Binder mutations against a Pseudoduganella DUF3617 protein

The target is a DUF3617 family protein from Pseudoduganella.

Target sequence: MKQLAALLALLWASAASAATPLTDRLAYEGAQNSVVMAGKPTLPVPPSEQLTALRQRRQCSAGGPAAHWAIIDSTLYLTHFTDCGSTVPLGAVYEGVTAPLVATWISGELQTGRGAVICFTVEKGAVSDTMVTFTVDRGIVTDVEERDNSGNCPER

Starting minibinder sequence: GRTLSELFPFYYEQLEEYMPQLVKLFKNKEEIKEFIDDYIDQLEEKAGDKLEEFLKNKEKYKKDLFKKFLPIFEAQ

Here is the predicted structure of the unmutated complex.
């Protein structure tokens, strides 16, 4: 109950604090941030009729529903979607699903920001002082690398 | 004319989300203005077929952004 309530509170705080993001979000070690794979703002998700319907409604969400992911114990999960600031549970998108899905369809490098925002550009959005790169093999995180990200801000 | 949020909803939503964090980077009000000028110049490059409308309202967009940033900056 407390862990579920904390997760729901984090999800609500994220949805309540900003308009629906165009990029997917990753929860890792108690923090949440935008995540990309190969520079793309959305990661592949399994298709469904319900997901297609959400994308077609042209609601208040720019770019359609955003996927939310978590890395827990070196395993990548798809946890839920948000649409127009509201949580869309996986069961509403994938029939019969009642728990986070291990992301076995994901292999590659995921990148997310960590730490303080150090600049903001139209092309890159918010740039954090640290970049975290996860190497993922069929949903399993096999490597985590952190590096200084200050070089990604344009010179003034 | 359309507001900046109406013209570029994606870019504006991302900027607005991070305004509380961004004001921590500015030493004074002039740095807010410098950031806005640069951000607006970057948006101009992304305007595409919206360029004519953007240029007509460019100074209004700068003023509107400053009005959004200033109270957040002063509250810290």
């Amino acid at each position: 109950m407390k862990q579920l309530a904390a997760l729901l509170a984090l999800l609500w705080a994220s949805a309540a604090s900003a308009a629906t993001p165009l990029t997917d979000r990753l929860a890792y070690e108690g923090a949440q941030n935008s995540v990309v794979m190969a520079g793309k703002p959305t990661l592949p998700v399994p298709p469904s009729e319900q997901l297609t319907a959400l994308r077609q409604r042209r609601q208040c969400s720019a770019g359609g529903p955003a996927a939310h992911w978590a890395i827990i114990d070196s395993t990548l999960y798809l946890t839920h979607f948000t649409d127009c600031g509201s949580t869309v549970p996986l069961g509403a998108v994938y029939e019969g699903v009642t728990a986070p899905l291990v992301a076995t369809w994901i292999s590659g490098e995921l990148q997310t920001g960590r730490g303080a925002v150090i600049c903001f550009t139209v092309e890159k959005g918010a740039v954090s002082d640290t970049m975290v790169t996860f190497t993922v093999d069929r949903g399993i995180v096999t490597d985590v690398e952190e590096r200084d990200n200050s070089g990604n801000c344009p010179e003034r | 004319g359309r507001t900046l949020s109406e013209l570029f909803p994606f870019y504006y939503e991302q900027l607005e989300e991070y305004m509380p964090q961004l004001v921590k980077l500015f030493k004074n009000k002039e740095e807010i203005k410098e950031f806005i000028d640069d951000y607006i110049d970057q948006l101009e490059e992304k305007a595409g077929d919206k360029l004519e409308e953007f240029l007509k309202n460019k100074e209004k967009y700068k003023k509107d952004l400053f009005k959004k940033f200033l109270p957040i900056f002063e509250a810290q």

All structures and binding effects described here are predicted by computation, and none has been measured.

1. The binder's Leu25, in its first helix, rests against target Ile118. How would L25F change the interaction with the target? It is predicted to weaken it greatly. The variant has no reliable docked position, so its contacts cannot be read. A bulky, rigid ring may not fit where leucine does, and the starting design remains the parent sequence.

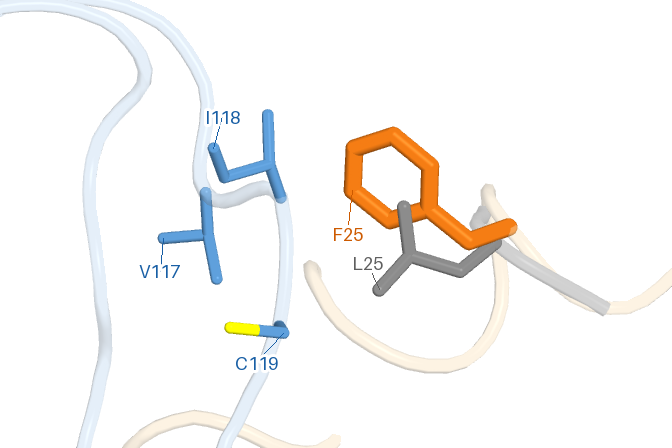
L25F beside target Val117, Ile118 and Cys119, with the variant laid onto the parent's pose, the old side chain gray, the new one orange and target residues blue. Each close-up shows one of several predicted models, with close polar atoms joined by dashes; some don't hold up in repeat predictions, and the text doesn't count them.

2. Binder Leu22, also in the first helix, lies against target Phe120. How does L22I compare with the parent sequence? It is predicted to outperform it. Isoleucine keeps the Phe120 contact, while binder Tyr18 loses touch with target Val117. The differently branched side chain may fit the ring better, though the contacts do not explain the gain. L22I is carried forward.

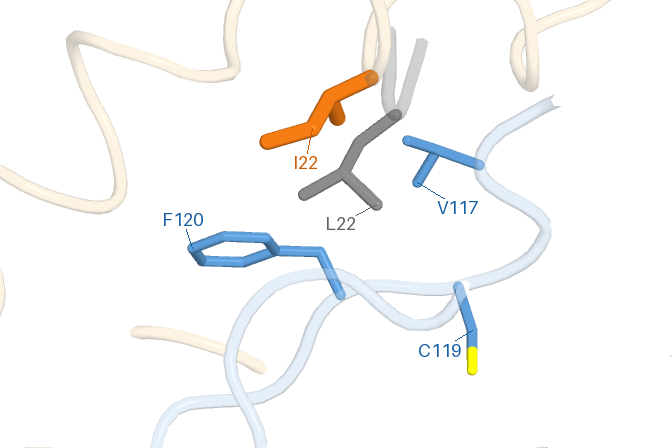
L22I with target Val117, Cys119 and Phe120.

3. Binder Tyr11 and Leu25 contact target Val122 and Ile118, respectively, and binder Glu13 grazes target Leu22. Does the Y11L, E13D, L25A variant retain less affinity than the parent sequence? Yes, it is predicted to retain far less. The binder shifts: Leu11 meets target Thr20 and Val122, Asp13 has no stable partner, and Ala25 only brushes target Val117. Lost hydrophobic bulk is a plausible cause, but no single mutation can be blamed, and all three are dropped.

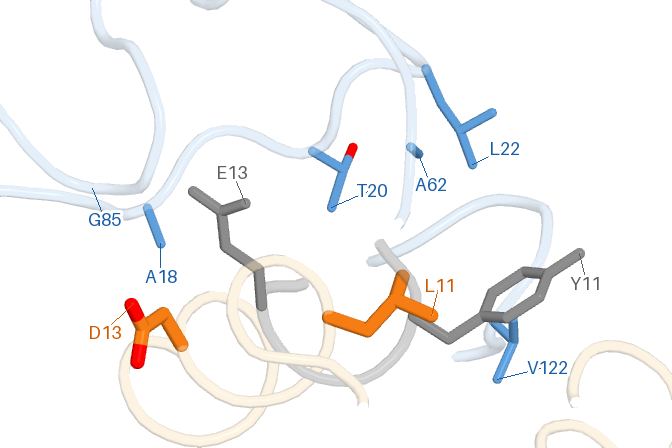
Y11L and E13D with target Thr20, Leu22, Ala62 and Val122.

4. Binder Glu13 skims target Leu22, binder Leu15 sits against target Phe120, and Asp38 in the binder's second helix forms a salt bridge with target Arg156. Do E13A, L15Q and D38E together compromise binding? Yes, the prediction is that they do. In a shifted pose, Ala13 contacts Leu22, Gln15 still meets Phe120, and Glu38 keeps the bridge. A polar amide may suit Phe120 poorly, although this variant cannot isolate that effect. The parent sequence stays.

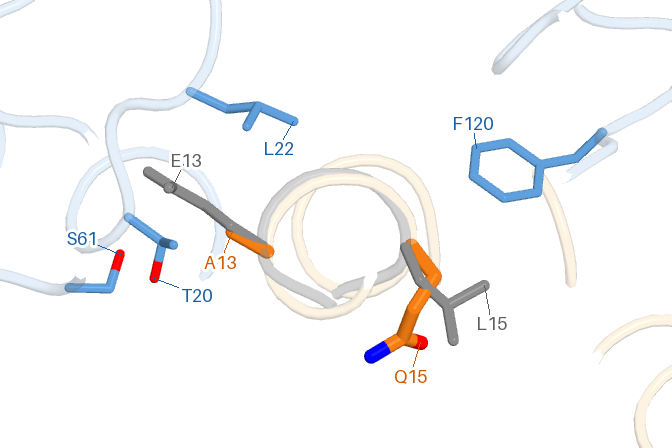
E13A and L15Q with target Leu22 and Phe120, the old binder laid onto the new pose.

5. Binder Leu25 contacts target Ile118. What would L25I do to the interaction? It is not expected to change it. Ile25 reaches target Val117, Ile118 and Cys119, and binder Tyr18 gains a hydrogen bond to the backbone of target Ser34, without any clear benefit. The site seems to accept a leucine-sized aliphatic side chain more readily than a ring. Leu25 is kept.

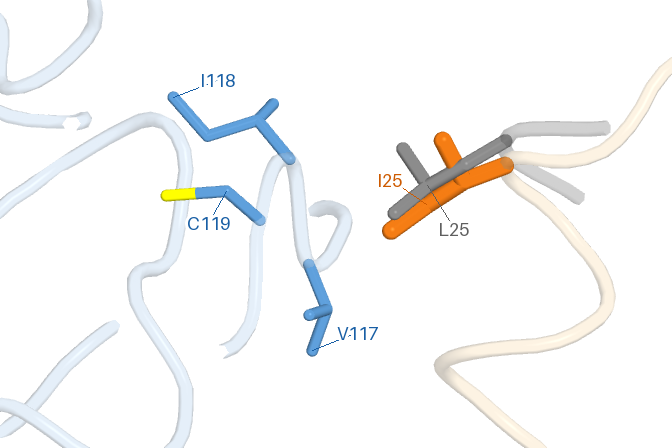
L25I with target Val117, Ile118 and Cys119.

6. Binder Tyr18 hydrogen-bonds to target Asn33 and lies against target Phe120 and Ala126. How does Y18I measure up to the parent sequence? It is expected to underperform. Isoleucine preserves both nonpolar contacts but cannot make the hydrogen bond, which suggests that hydrophobic contact alone is not enough here. Tyr18 stays.

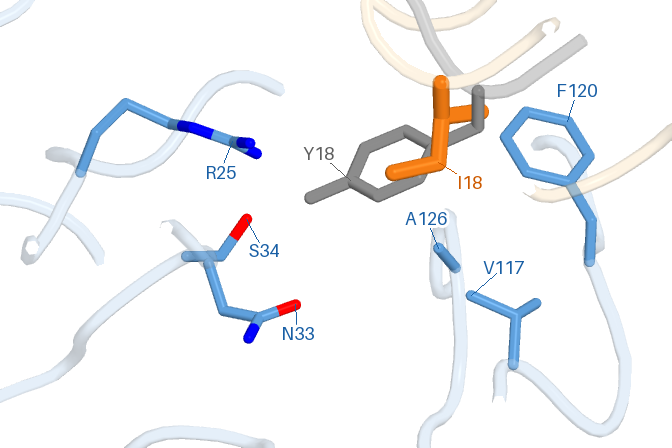
Y18I with target Asn33, Phe120 and Ala126.

7. Binder Glu13 makes only glancing contact with target Leu22. Does the E13N variant hold less affinity than the parent sequence? No, its predicted affinity is about the same. Asn13 just skims target Ser61 and Ala62. Neither polar side chain engages the target much, so the exchange probably costs little. It is not adopted.

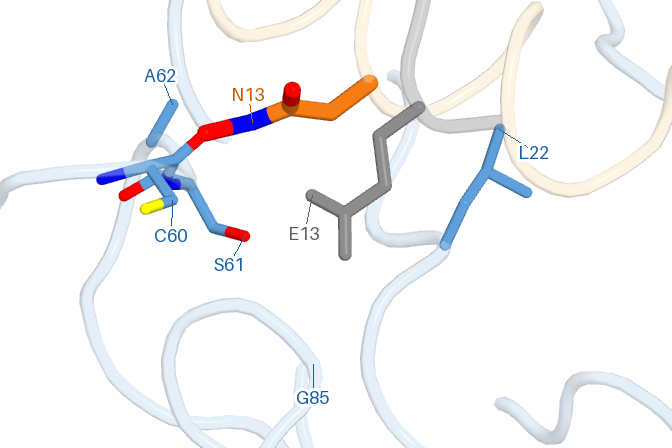
E13N with target Leu22, Ser61 and Ala62.

8. Binder Tyr18 links a hydrogen bond to target Asn33 with packing against target Phe120 and Ala126. Does Y18K compromise binding? Yes, it is predicted to. Lysine keeps Asn33 and Ala126 and bonds to the backbone of target Gln32, but loses Phe120; binder Lys46 also leaves target Val122. Taken with Y18I, this suggests that the position needs both tyrosine's ring and its hydroxyl, so tyrosine is retained.

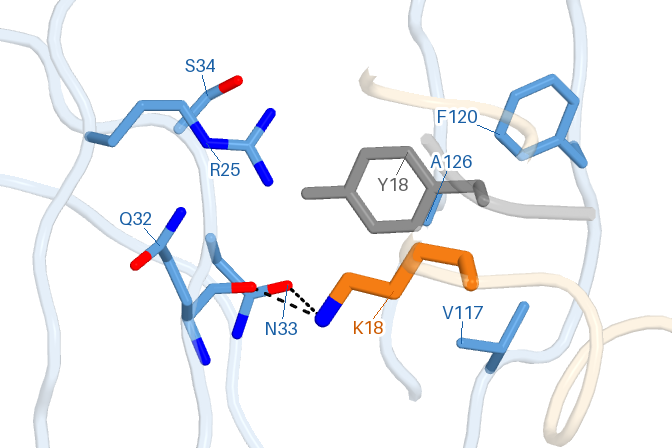
Y18K with target Gln32, Asn33, Phe120 and Ala126.

9. Binder Leu15 and Phe35 both touch target Phe120, while binder Lys46 rests on target Val122 and forms a salt bridge with target Glu123. How would L15I, F35R and K46E together change the interaction? They are predicted to weaken it. Ile15 still meets Phe120, Arg35 has no lasting contact, and Glu46 loses the bridge and nearly all contact with Val122. Repulsion between Glu46 and Glu123 could contribute, but the three effects cannot be separated. None is kept.

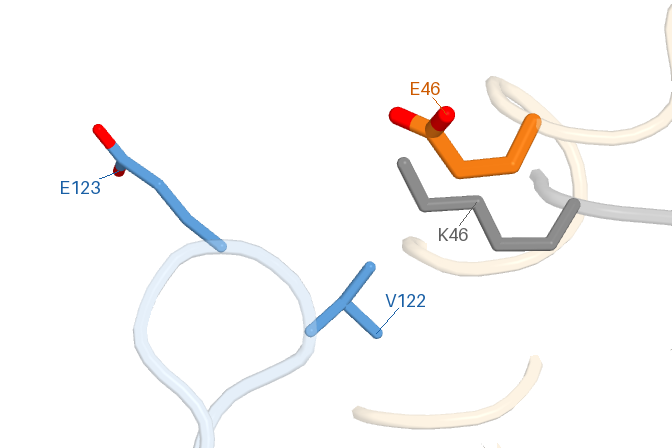
K46E with target Val122 and Glu123.

10. Gln21, in the binder's first helix, lies against target Val117. How does Q21N fare against the parent sequence? It is predicted to underperform. Asparagine still touches Val117, so the contacts offer no clear explanation. It is shorter and less favorable in a helix, and either property might matter. Gln21 remains.

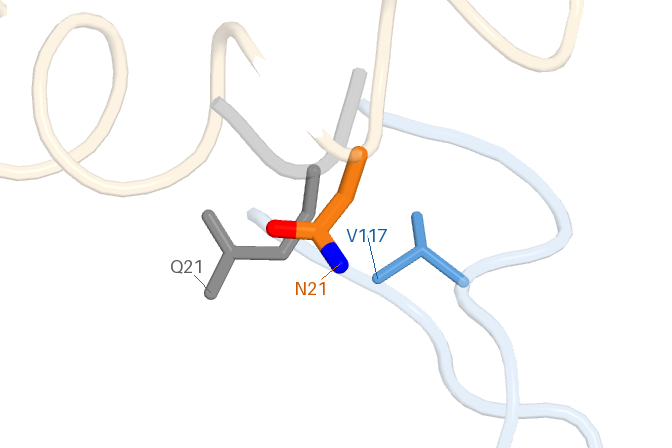
Q21N with target Val117.

11. Consider again binder Gln21 and its partner, target Val117. Does the Q21F variant retain less affinity? Yes, less is predicted. Phenylalanine also contacts Val117, so a more hydrophobic partner for the valine is not enough. Since both a shorter amide and a ring fall behind, glutamine's length and flexibility may be what suits the site, and it is kept.

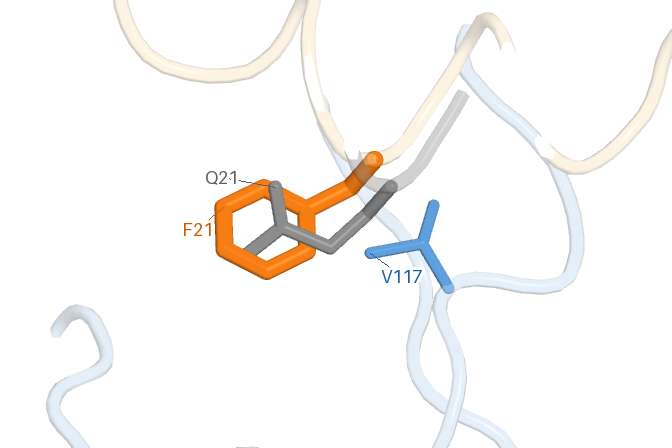
Q21F with target Val117.

12. Glu31, in the binder's second helix, has no consistent contact with the target. Does E31D compromise binding? No, it is predicted to match the parent sequence. Aspartate likewise stays clear of the target and preserves the charge, which probably explains the tie. The mutation is set aside.

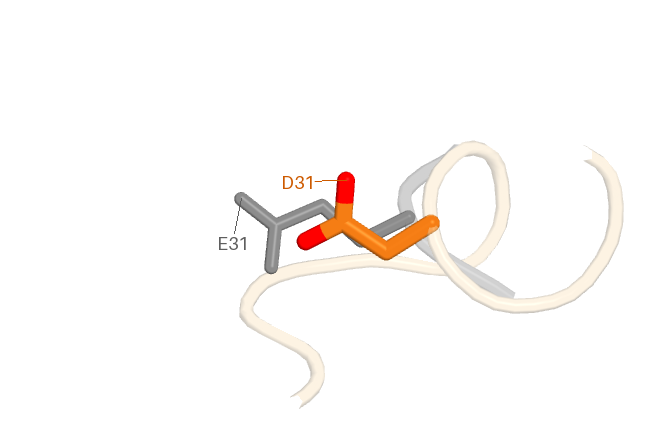
E31D, with no target residue close enough to be drawn.

13. Binder Tyr11 sits against target Val122. How would Y11W alter the interaction? It is expected to leave it much the same. Tryptophan keeps Val122 and adds target Thr20. There appears to be room for a larger ring but little reward for it, so Tyr11 stays.

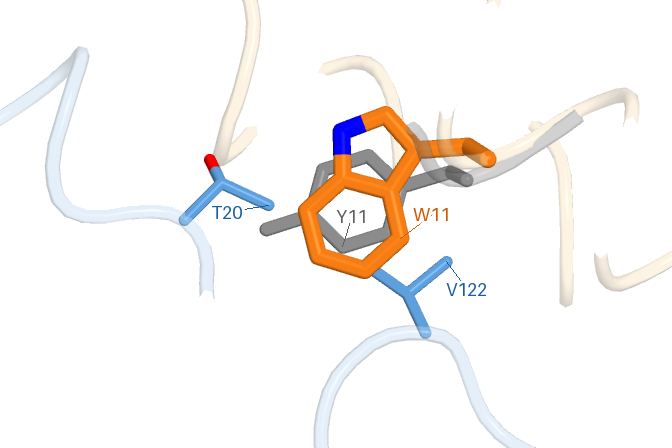
Y11W with target Thr20 and Val122.

14. Binder Asp38 forms a salt bridge with target Arg156. Where does D38N stand relative to the parent sequence? It is predicted to bind about as well. Asn38 makes no persistent target contact, while binder Tyr11 picks up target Ala19. The bridge seems dispensable, perhaps because exposed charges interact nearly as well with water. The parent sequence is unchanged.

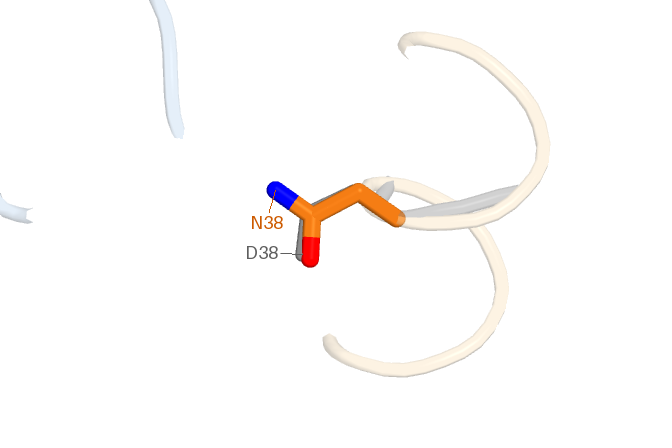
D38N, with the old binder laid onto the new pose and no target residue near enough to be drawn.

15. Binder Leu15 presses against target Phe120. Does the L15W variant keep less affinity than the parent sequence? Yes, it is predicted to keep less. Tryptophan still contacts Phe120, and binder Leu25 and Tyr39 gain target Cys119 and Thr121, respectively, but binder Tyr18 loses its hydrogen bond to target Asn33. The large ring may push its neighbors out of place. Leu15 is retained.

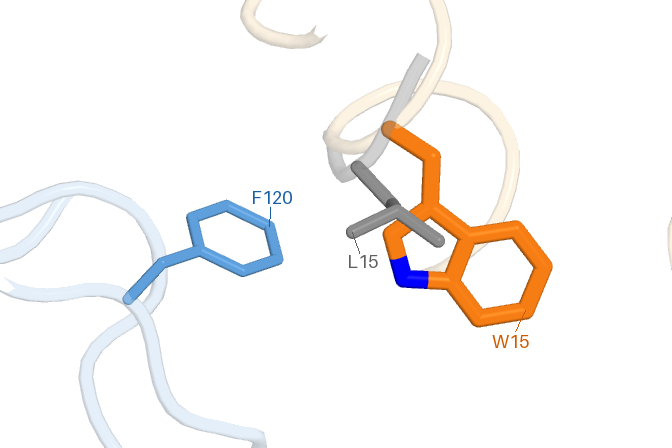
L15W with target Phe120, the old binder laid onto the new pose.

16. Binder Phe10 contacts target Leu22 and Ala62, binder Glu13 grazes that same Leu22, and binder Gln14 brushes target Thr23, Arg25, Phe120 and Gly125. Do F10G, E13I and Q14N together compromise binding? No, they are predicted to improve it. Gly10 makes a backbone-to-backbone hydrogen bond with target Cys60, and Ile13 settles against target Leu22, Cys60 and Cys84. Asn14 hydrogen-bonds to Arg25 and contacts Phe120, while binder Tyr18 gains a bond to the backbone of target Ser34. Removing the ring may let the helix approach as isoleucine takes over the nonpolar contact, but the credit belongs to the set. All three are carried forward.

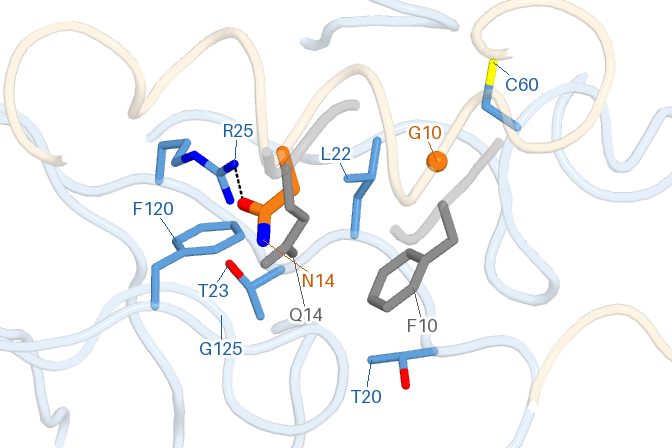
Q14N and F10G with target Leu22, Arg25, Cys60 and Phe120.

17. Phe35, in the binder's second helix, lies against target Phe120. How would F35K change the interaction? It is predicted to strengthen it. Lys35 has no regular target contact; binder Leu25 gains target Cys119, and binder Asn14 loses Phe120. These contacts do not readily explain the gain, though removing the ring may let the helices settle differently. The result also cautions against blaming F35R for the loss in variant 9. F35K is kept.

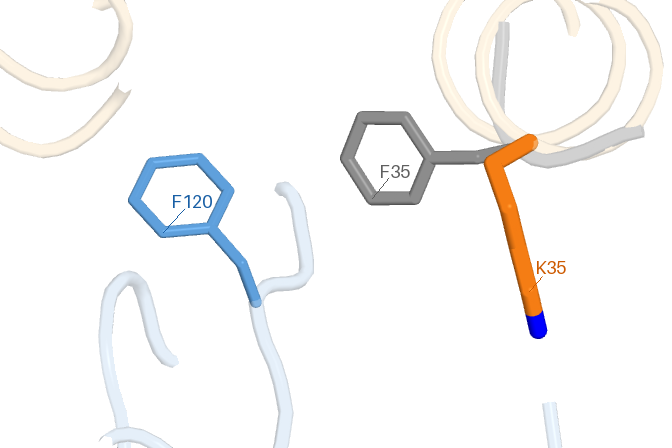
F35K with target Phe120.

The best design combines F10G, E13I, Q14N, L22I and F35K. It is predicted to bind far better than the starting design, with a confidently modelled interface.

Final sequence: GRTLSELFPGYYINLEEYMPQIVKLFKNKEEIKEKIDDYIDQLEEKAGDKLEEFLKNKEKYKKDLFKKFLPIFEAQ

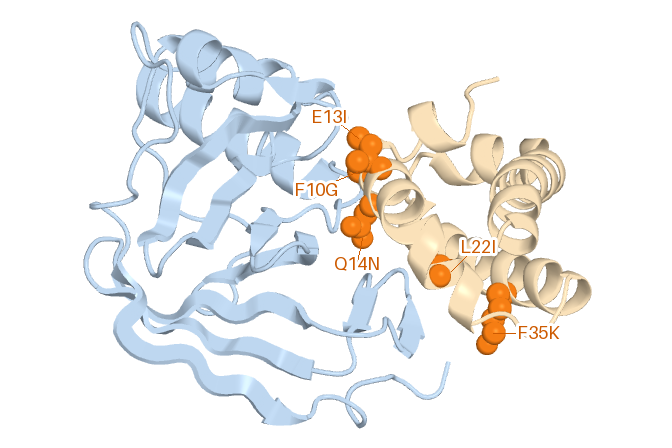
The whole final complex, with the target pale blue, the binder pale orange and the side chains that differ from the start shown as orange spheres.

The predictions favor a binder that covers the target's hydrophobic stretch from Val117 to Val122 with well-fitted side chains. Binder Leu15 and Ile22 meet target Phe120, and leucine or isoleucine at binder position 25 covers target Val117 to Cys119. Binder position 18 does best with tyrosine, which packs against Phe120 while hydrogen-bonding to target Asn33 and Ser34, and position 21 with glutamine. Tyrosine or tryptophan at binder position 11 meets target Val122, as do binder Tyr39, Gln42, Leu43 and Lys46, none of which was tested alone. Lys46 also pairs with target Glu123, and binder Glu17 with target Arg25. Binder Gly10, Ile13 and Asn14 are favored as a group beside target Leu22, Arg25, Cys60 and Cys84.

The predictions argue against large rings at binder positions 15, 21 and 25, against shortening Gln21, and against giving up either Tyr18's packing or its hydrogen bonding. They prefer lysine to phenylalanine at binder position 35 and place little value on the salt bridge to target Arg156.